# Substitutions in a minibinder against a DUF6285 protein

The target is a DUF6285 domain-containing protein from Actinomycetes.

Target sequence: MSQTPHDVPSAIDLLAAVEEFLTESMLPAADDDLRFYVRVSANVLAVVRRELTLGPELARHHDRDLELIGCADETELAQRLRSGSLDYRNPLVRDVITRTVRAKLAVARPSLLTDTP

Starting binder: MDDADDDDDDDDDLQIEIADVLDLDENEQEFAANSGPHTPLDMLEQLSAWLDAKQESAARLLAALEEES

This is the structural model for those sequences.
Amino acid sequence: MSQTPHDVPSAIDLLAAVEEFLTESMLPAADDDLRFYVRVSANVLAVVRRELTLGPELARHHDRDLELIGCADETELAQRLRSGSLDYRNPLVRDVITRTVRAKLAVARPSLLTDTP
Amino acid sequence: MDDADDDDDDDDDLQIEIADVLDLDENEQEFAANSGPHTPLDMLEQLSAWLDAKQESAARLLAALEEES
């Protein structure tokens, strides 16, 4: 984790504590006017927590994948797909794209992923 | 919209859709273009709608990529 000076509890632990309060205490007690906003707040915290937890490893894999297909970053990948200088039907390119999209969902909404690729 | 009906450009359409999902700079600019004075509750509604739309697009793309493998 690339962080400046650390304290305990960690950022991940702090997020998890607030997330648990929102889902386990506030959501069951929320009236109809607030229930949506409590659920969205807990979801946003979970996204941030997963980004902090999974993000560094996913970023290192993504950097290696981009190198395999000769791209410096994701913006270059997108531009080359638009221009046709990379083709999603190339098996190496397709595998990189697939892993990238799966990584995005693992952070954003893991419930949309299945165990069978 | 007319791309869906026009004919055998399906491979180019998927490639462009992939590029749209992956283009962080354009996605950040699109999200920022919706910025403005918001109440905290409006901000949460905007975030929810944005996240849902992007997650649904990513999920549809993943299904297409894995089905053709």

All structures and binding outcomes here are computed, not measured.

## L44->M + E68->I

In a word, the prediction for L44->M + E68->I is worse, and by a wide margin. In the starting design, our first reference, binder L44 in helix 3 rests against target Y37 and V40, while E68, near that helix's end, makes no lasting contact. The variant cannot be placed reliably on the target. Flexible methionine may fit less well than branched leucine, but either substitution could be responsible.

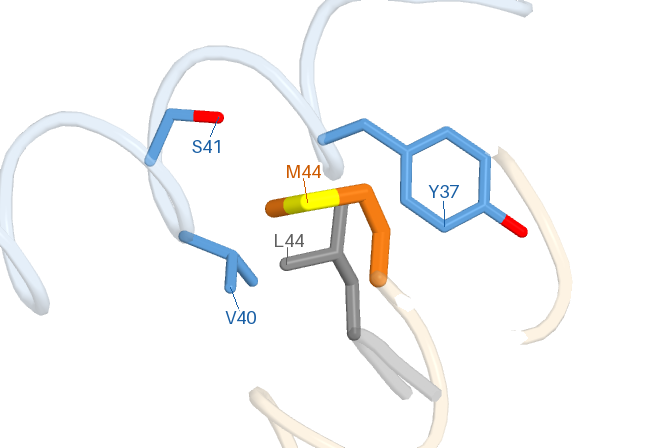
L44->M beside target Y37, V40 and S41, with the old side chain gray, the new one orange and target residues blue. Only one of the repeated predictions is pictured each time, with dashes for its possible hydrogen bonds; the text goes by what most predictions agree on, which may be fewer bonds.

## A59->D

A59->D is predicted to weaken binding greatly. Binder A59, in helix 3, touches target L112, and with aspartate there the model finds no dependable binding arrangement. A likely reason is that a carboxylate pressed against leucine gives up water without gaining a polar partner.

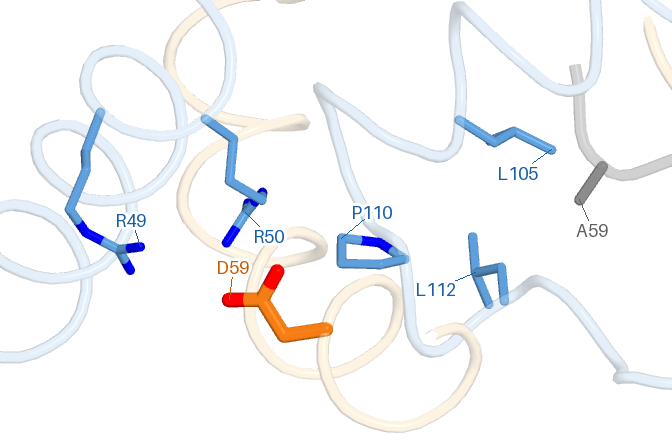
A59->D, laid onto the earlier design's pose, near target R49, R50, L105, P110 and L112.

## Q15->R + E45->Y

The Q15->R + E45->Y variant is expected to bind about as well as the reference. Binder Q15, in helix 1, hydrogen bonds to the backbone of target L81, L86 and Y88. Arginine bonds to the backbone of R82 instead, while still lying against L81 and Y88. In helix 3, binder E45 touches and hydrogen bonds to target Y37, whereas tyrosine meets F36. The new contacts may offset the lost ones. Neither substitution is kept.

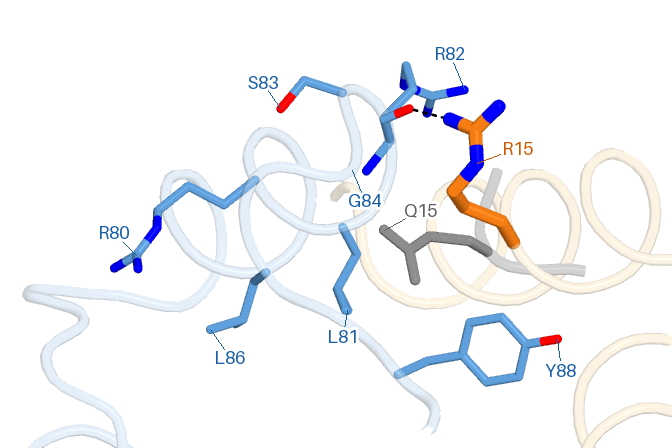
Q15->R among target L81, R82, L86 and Y88.

## L41->P + E68->V

Per the model, L41->P + E68->V probably lowers affinity sharply. Binder L41 lies against target Y37 in the reference, E68 has no stable partner, and the variant's position on the target is uncertain. Proline lacks the backbone NH used in helical hydrogen bonding, and valine also favors helices poorly. Either could disturb helix 3.

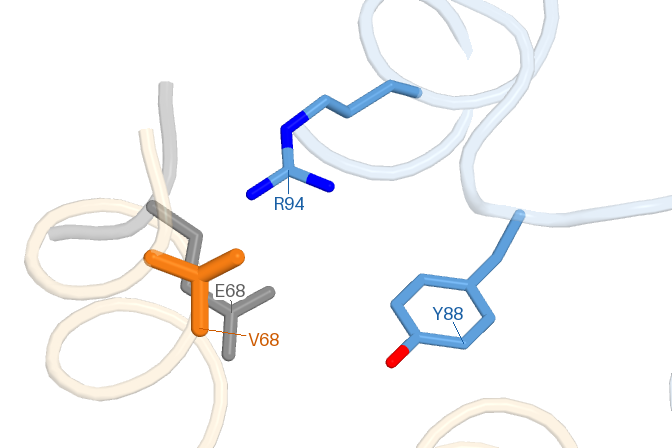
E68->V near target Y88 and R94.

## D52->S + A58->G

With D52->S + A58->G in place, modelled binding is far weaker than in the reference. Both positions lie in binder helix 3, where D52 forms a salt bridge with target R109 and A58 touches target L105. No trustworthy complex emerges. Serine removes the charge, and glycine removes a methyl group while loosening the helix, so both are plausible causes.

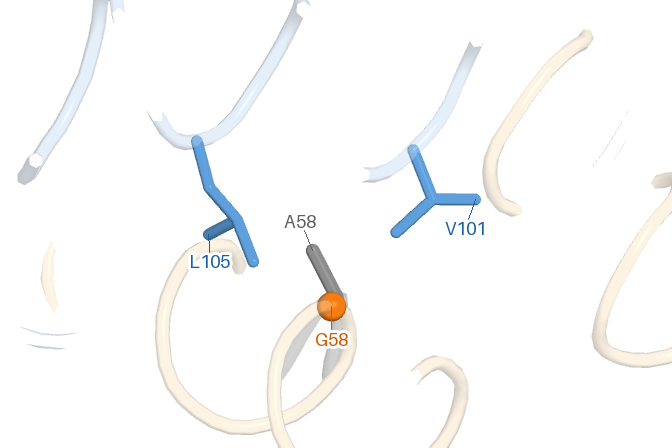
A58->G beside target V101 and L105.

## L22->H + E68->K

Introduced together, L22->H + E68->K are predicted to impair binding severely. Binder L22, in helix 1, nestles against target E74, L77 and T100, and the variant has no well-defined placement. A polar imidazole may suit this partly nonpolar site poorly. However, the charge reversal at binder position 68 could also contribute.

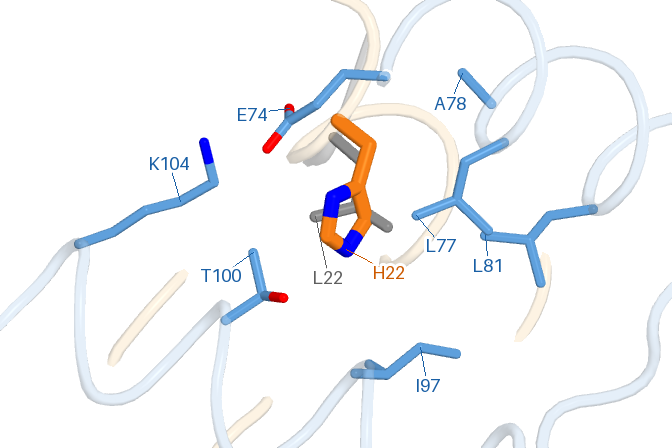
L22->H among target E74, L77, I97 and T100.

## V21->Y

For V21->Y, the one-word prediction is better. Binder V21, in helix 1, only grazes target K104. Tyrosine reaches both V101 and K104, and its ring probably covers nonpolar surface that valine leaves open, including the hydrocarbon stem of the lysine.

Elsewhere, binder Q55 gains contact with target L105, while binder L22 loses E74 and binder L65 loses its contacts with R94 and I97. Since this is a single substitution, the net gain can be credited to it. The variant becomes the reference.

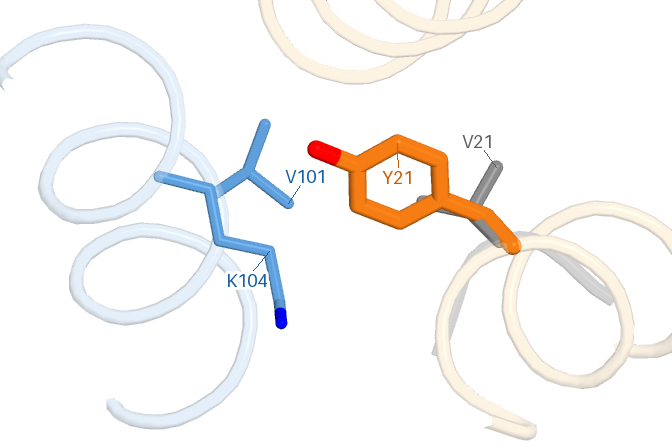
V21->Y beside target V101 and K104.

## A19->Y + Q55->M

The calculation has A19->Y + Q55->M weakening binding considerably. In helix 1, tyrosine keeps binder A19's contacts with target A78 and R82 and adds L81. Yet binder I16 and D20 lose target R82, including D20's salt bridge, and binder D23 loses A78. The bulky ring may crowd its neighbors away.

In helix 3, methionine retains binder Q55's contacts with target L105, A108 and R109, but not its hydrogen bonds to R109 and the A108 backbone. The share of each substitution in the outcome is unresolved.

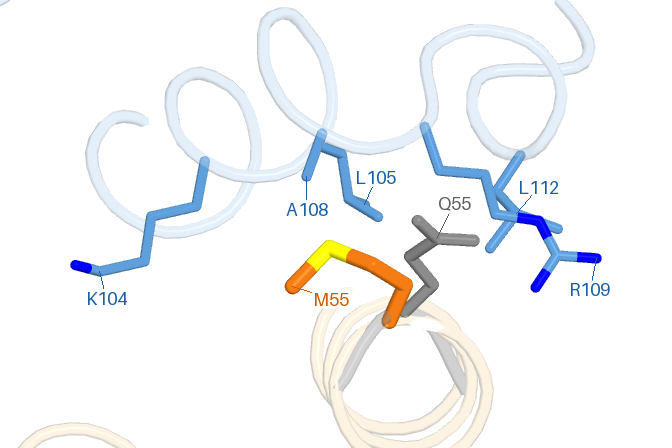
Q55->M near target L105, A108, R109 and L112.

## D25->S

The D25->S variant should bind about as well as the reference, by prediction. Binder D25, in helix 2, only brushes target T75, and serine makes no persistent contact. This marginal interaction appears dispensable, and the reference stands.

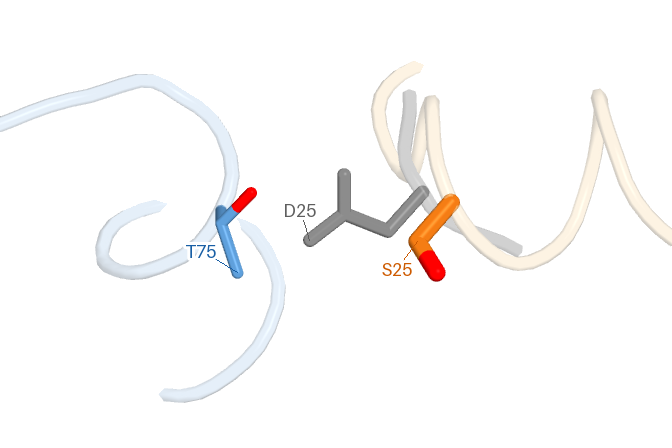
D25->S near target T75.

## E17->L

According to the model, E17->L probably leaves affinity much the same. Neither side chain at this position in binder helix 1 holds onto the target, so the added hydrophobicity seems to have no partner. Binder L62 loses contact with target L105 at no evident cost. The substitution is not kept.

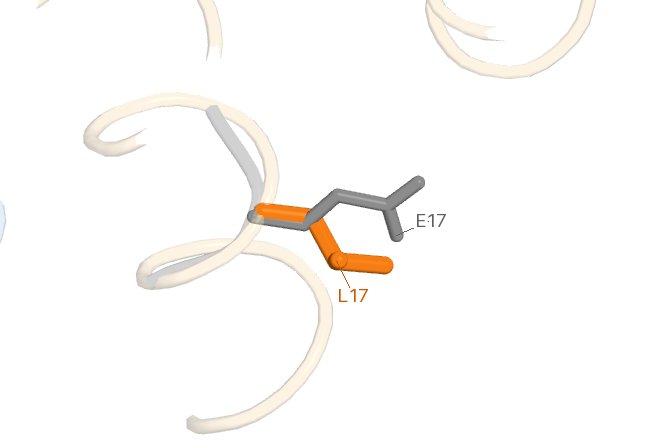
E17->L, with no target residue close enough to draw.

## D11->N

With D11->N, the target is predicted to be engaged about as well as by the reference. Binder D11, in helix 1, hydrogen bonds to target Y88 and forms a salt bridge with R89. Asparagine gives up the salt bridge but keeps the hydrogen bond and touches both residues. Shape and hydrogen bonding may therefore matter more here than charge. The reference retains D11.

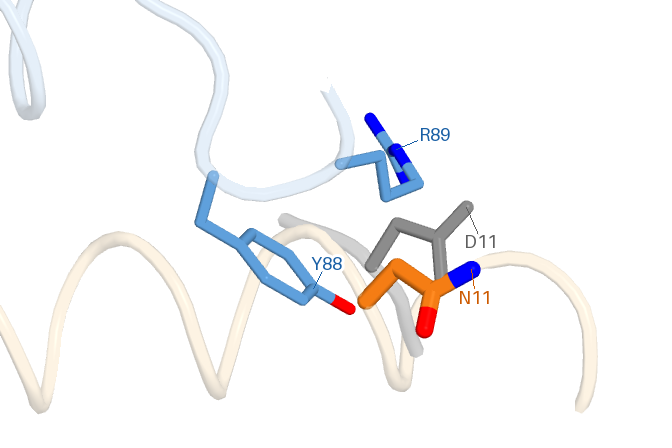
D11->N beside target Y88 and R89.

## L65->K + E68->L

In this binder, L65->K + E68->L is expected to damage binding badly. Near the end of helix 3, binder L65 lightly touches target Y88, R94, I97 and T98, and E68 skims Y88 and R94. The variant yields no convincing complex. Lysine might be unwelcome beside nonpolar I97 and positive R94.

Notice that replacing binder E68 with isoleucine, valine, lysine or leucine has each time accompanied a large predicted loss. Glutamate may matter more than its sparse contacts suggest, but it is never changed alone.

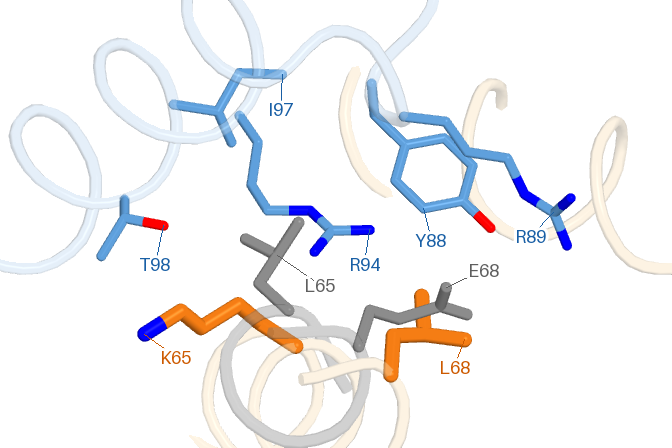
L65->K + E68->L near target Y88, R89, R94, I97 and T98.

## L41->E + S48->N

Summed up in a word, L41->E + S48->N is predicted to be better. Both helix 3 positions keep their partners: binder E41 touches target Y37 as leucine did, and binder N48 meets target F36 and V40 as serine did. Binder L65 regains target I97, while Q55 loses target L105.

These contacts do not clearly explain the gain or assign it to either substitution. They do show that position 41 can contact the target without leucine. Both substitutions enter the reference.

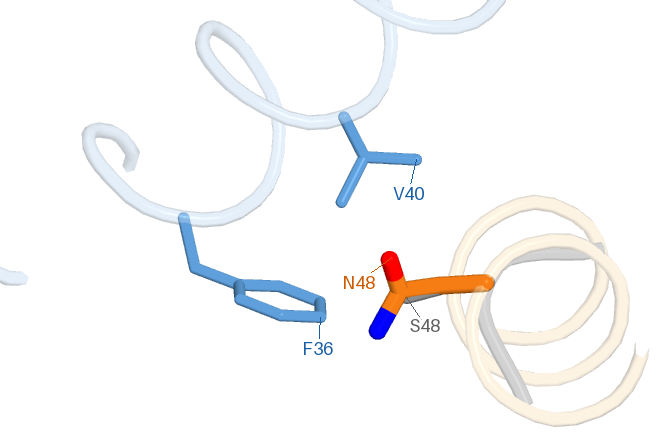
S48->N beside target F36 and V40.

## Q55->N + A59->L

In the computation, Q55->N + A59->L strengthens binding. In helix 3, binder Q55 lies against target A108 and R109 and hydrogen bonds to both. The shorter asparagine gives these up and meets L105 and L112. Binder A59 makes only glancing contact with that leucine pair, whereas L59 settles against L112. Binder L62 also gains target T98 and E68 gains Y88, while E66 loses its salt bridge to R102.

Better coverage of the nonpolar patch is a reasonable inference, consistent with the poor result for aspartate at 59, although neither substitution is isolated. Both are carried forward.

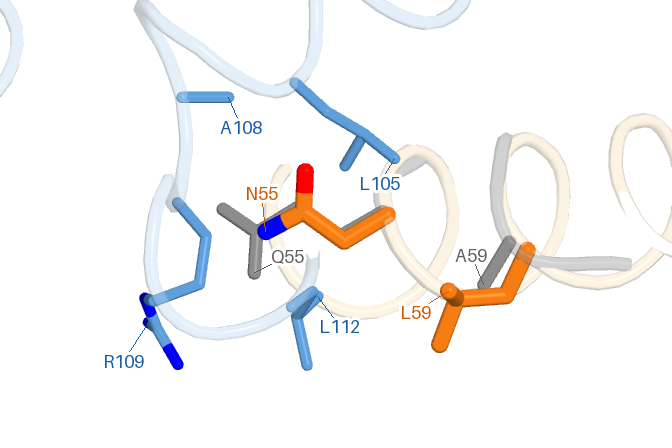
Q55->N + A59->L near target L105, A108, R109 and L112.

## Q15->K

The Q15->K variant is modelled as binding about as well as the reference. Like arginine earlier, lysine trades binder Q15's hydrogen bonds to the backbone of target L81, L86 and Y88 for bonding to the R82 backbone. It keeps its side-chain contact with Y88. The site seems to accept various long hydrogen-bond donors, and Q15 stays.

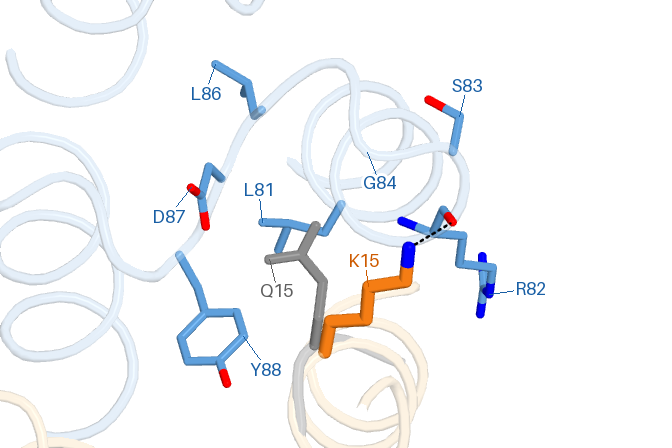
Q15->K among target L81, R82, L86 and Y88.

## D10->E + D25->E

Per the model, D10->E + D25->E probably makes little difference to affinity. Binder position 10, in helix 1, has no regular partner before or after, and position 25 loses its faint contact with target T75. Binder D23 also loses a packing contact with target R82. Lengthening these peripheral acids seems to offer nothing, so neither is kept.

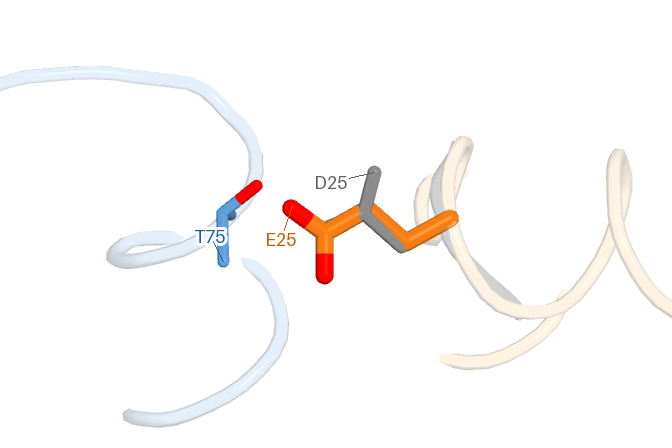
D25->E near target T75.

## The resulting design

The best design carries V21->Y + L41->E + S48->N + Q55->N + A59->L. It is predicted to bind far better than the starting design, with a confidently modelled interface.

Final sequence: MDDADDDDDDDDDLQIEIADYLDLDENEQEFAANSGPHTPEDMLEQLNAWLDAKNESALRLLAALEEES

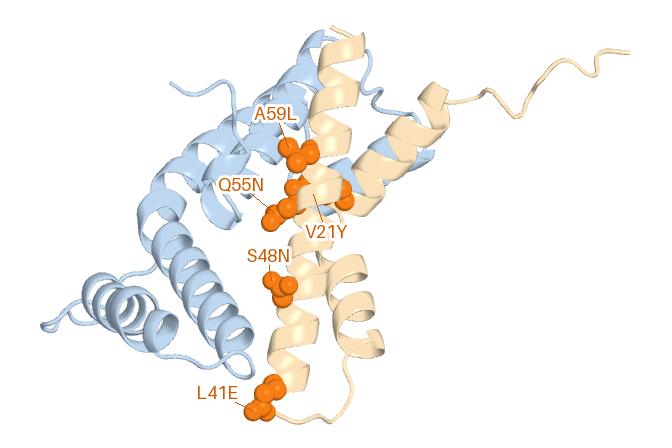
The whole final complex, with the target pale blue, the binder pale orange and side chains that differ from the start as orange spheres.

## What this target wants from a binder

Along binder helix 1, the predictions favor an aromatic residue at 21 against target V101 and K104. The best design also keeps nonpolar L14, I18 and L22 against a surface formed by target Y88, L81, I97 and L77, with a small residue at 19. Binder D20, D23 and E26 pair with target R82. Position 15 accepts a long hydrogen-bond donor, and position 11 accepts aspartate or asparagine.

Along helix 3, the favored combination places binder E41, L44, E45 and N48 over target F36, Y37 and V40. Binder N55, A58 and L59 cover target L105 and L112, and binder L62 and L65 extend the interface toward V101 and I97. The substitutions tried at binder positions 10, 17 and 25 matter little.

The clearest thing to avoid is aspartate at binder position 59. Evidence from paired substitutions also argues, less firmly, against proline or glycine within helix 3, bulk at 19, polar replacements for L22 or L65, methionine at 44 or 55, and the loss of D52 or E68.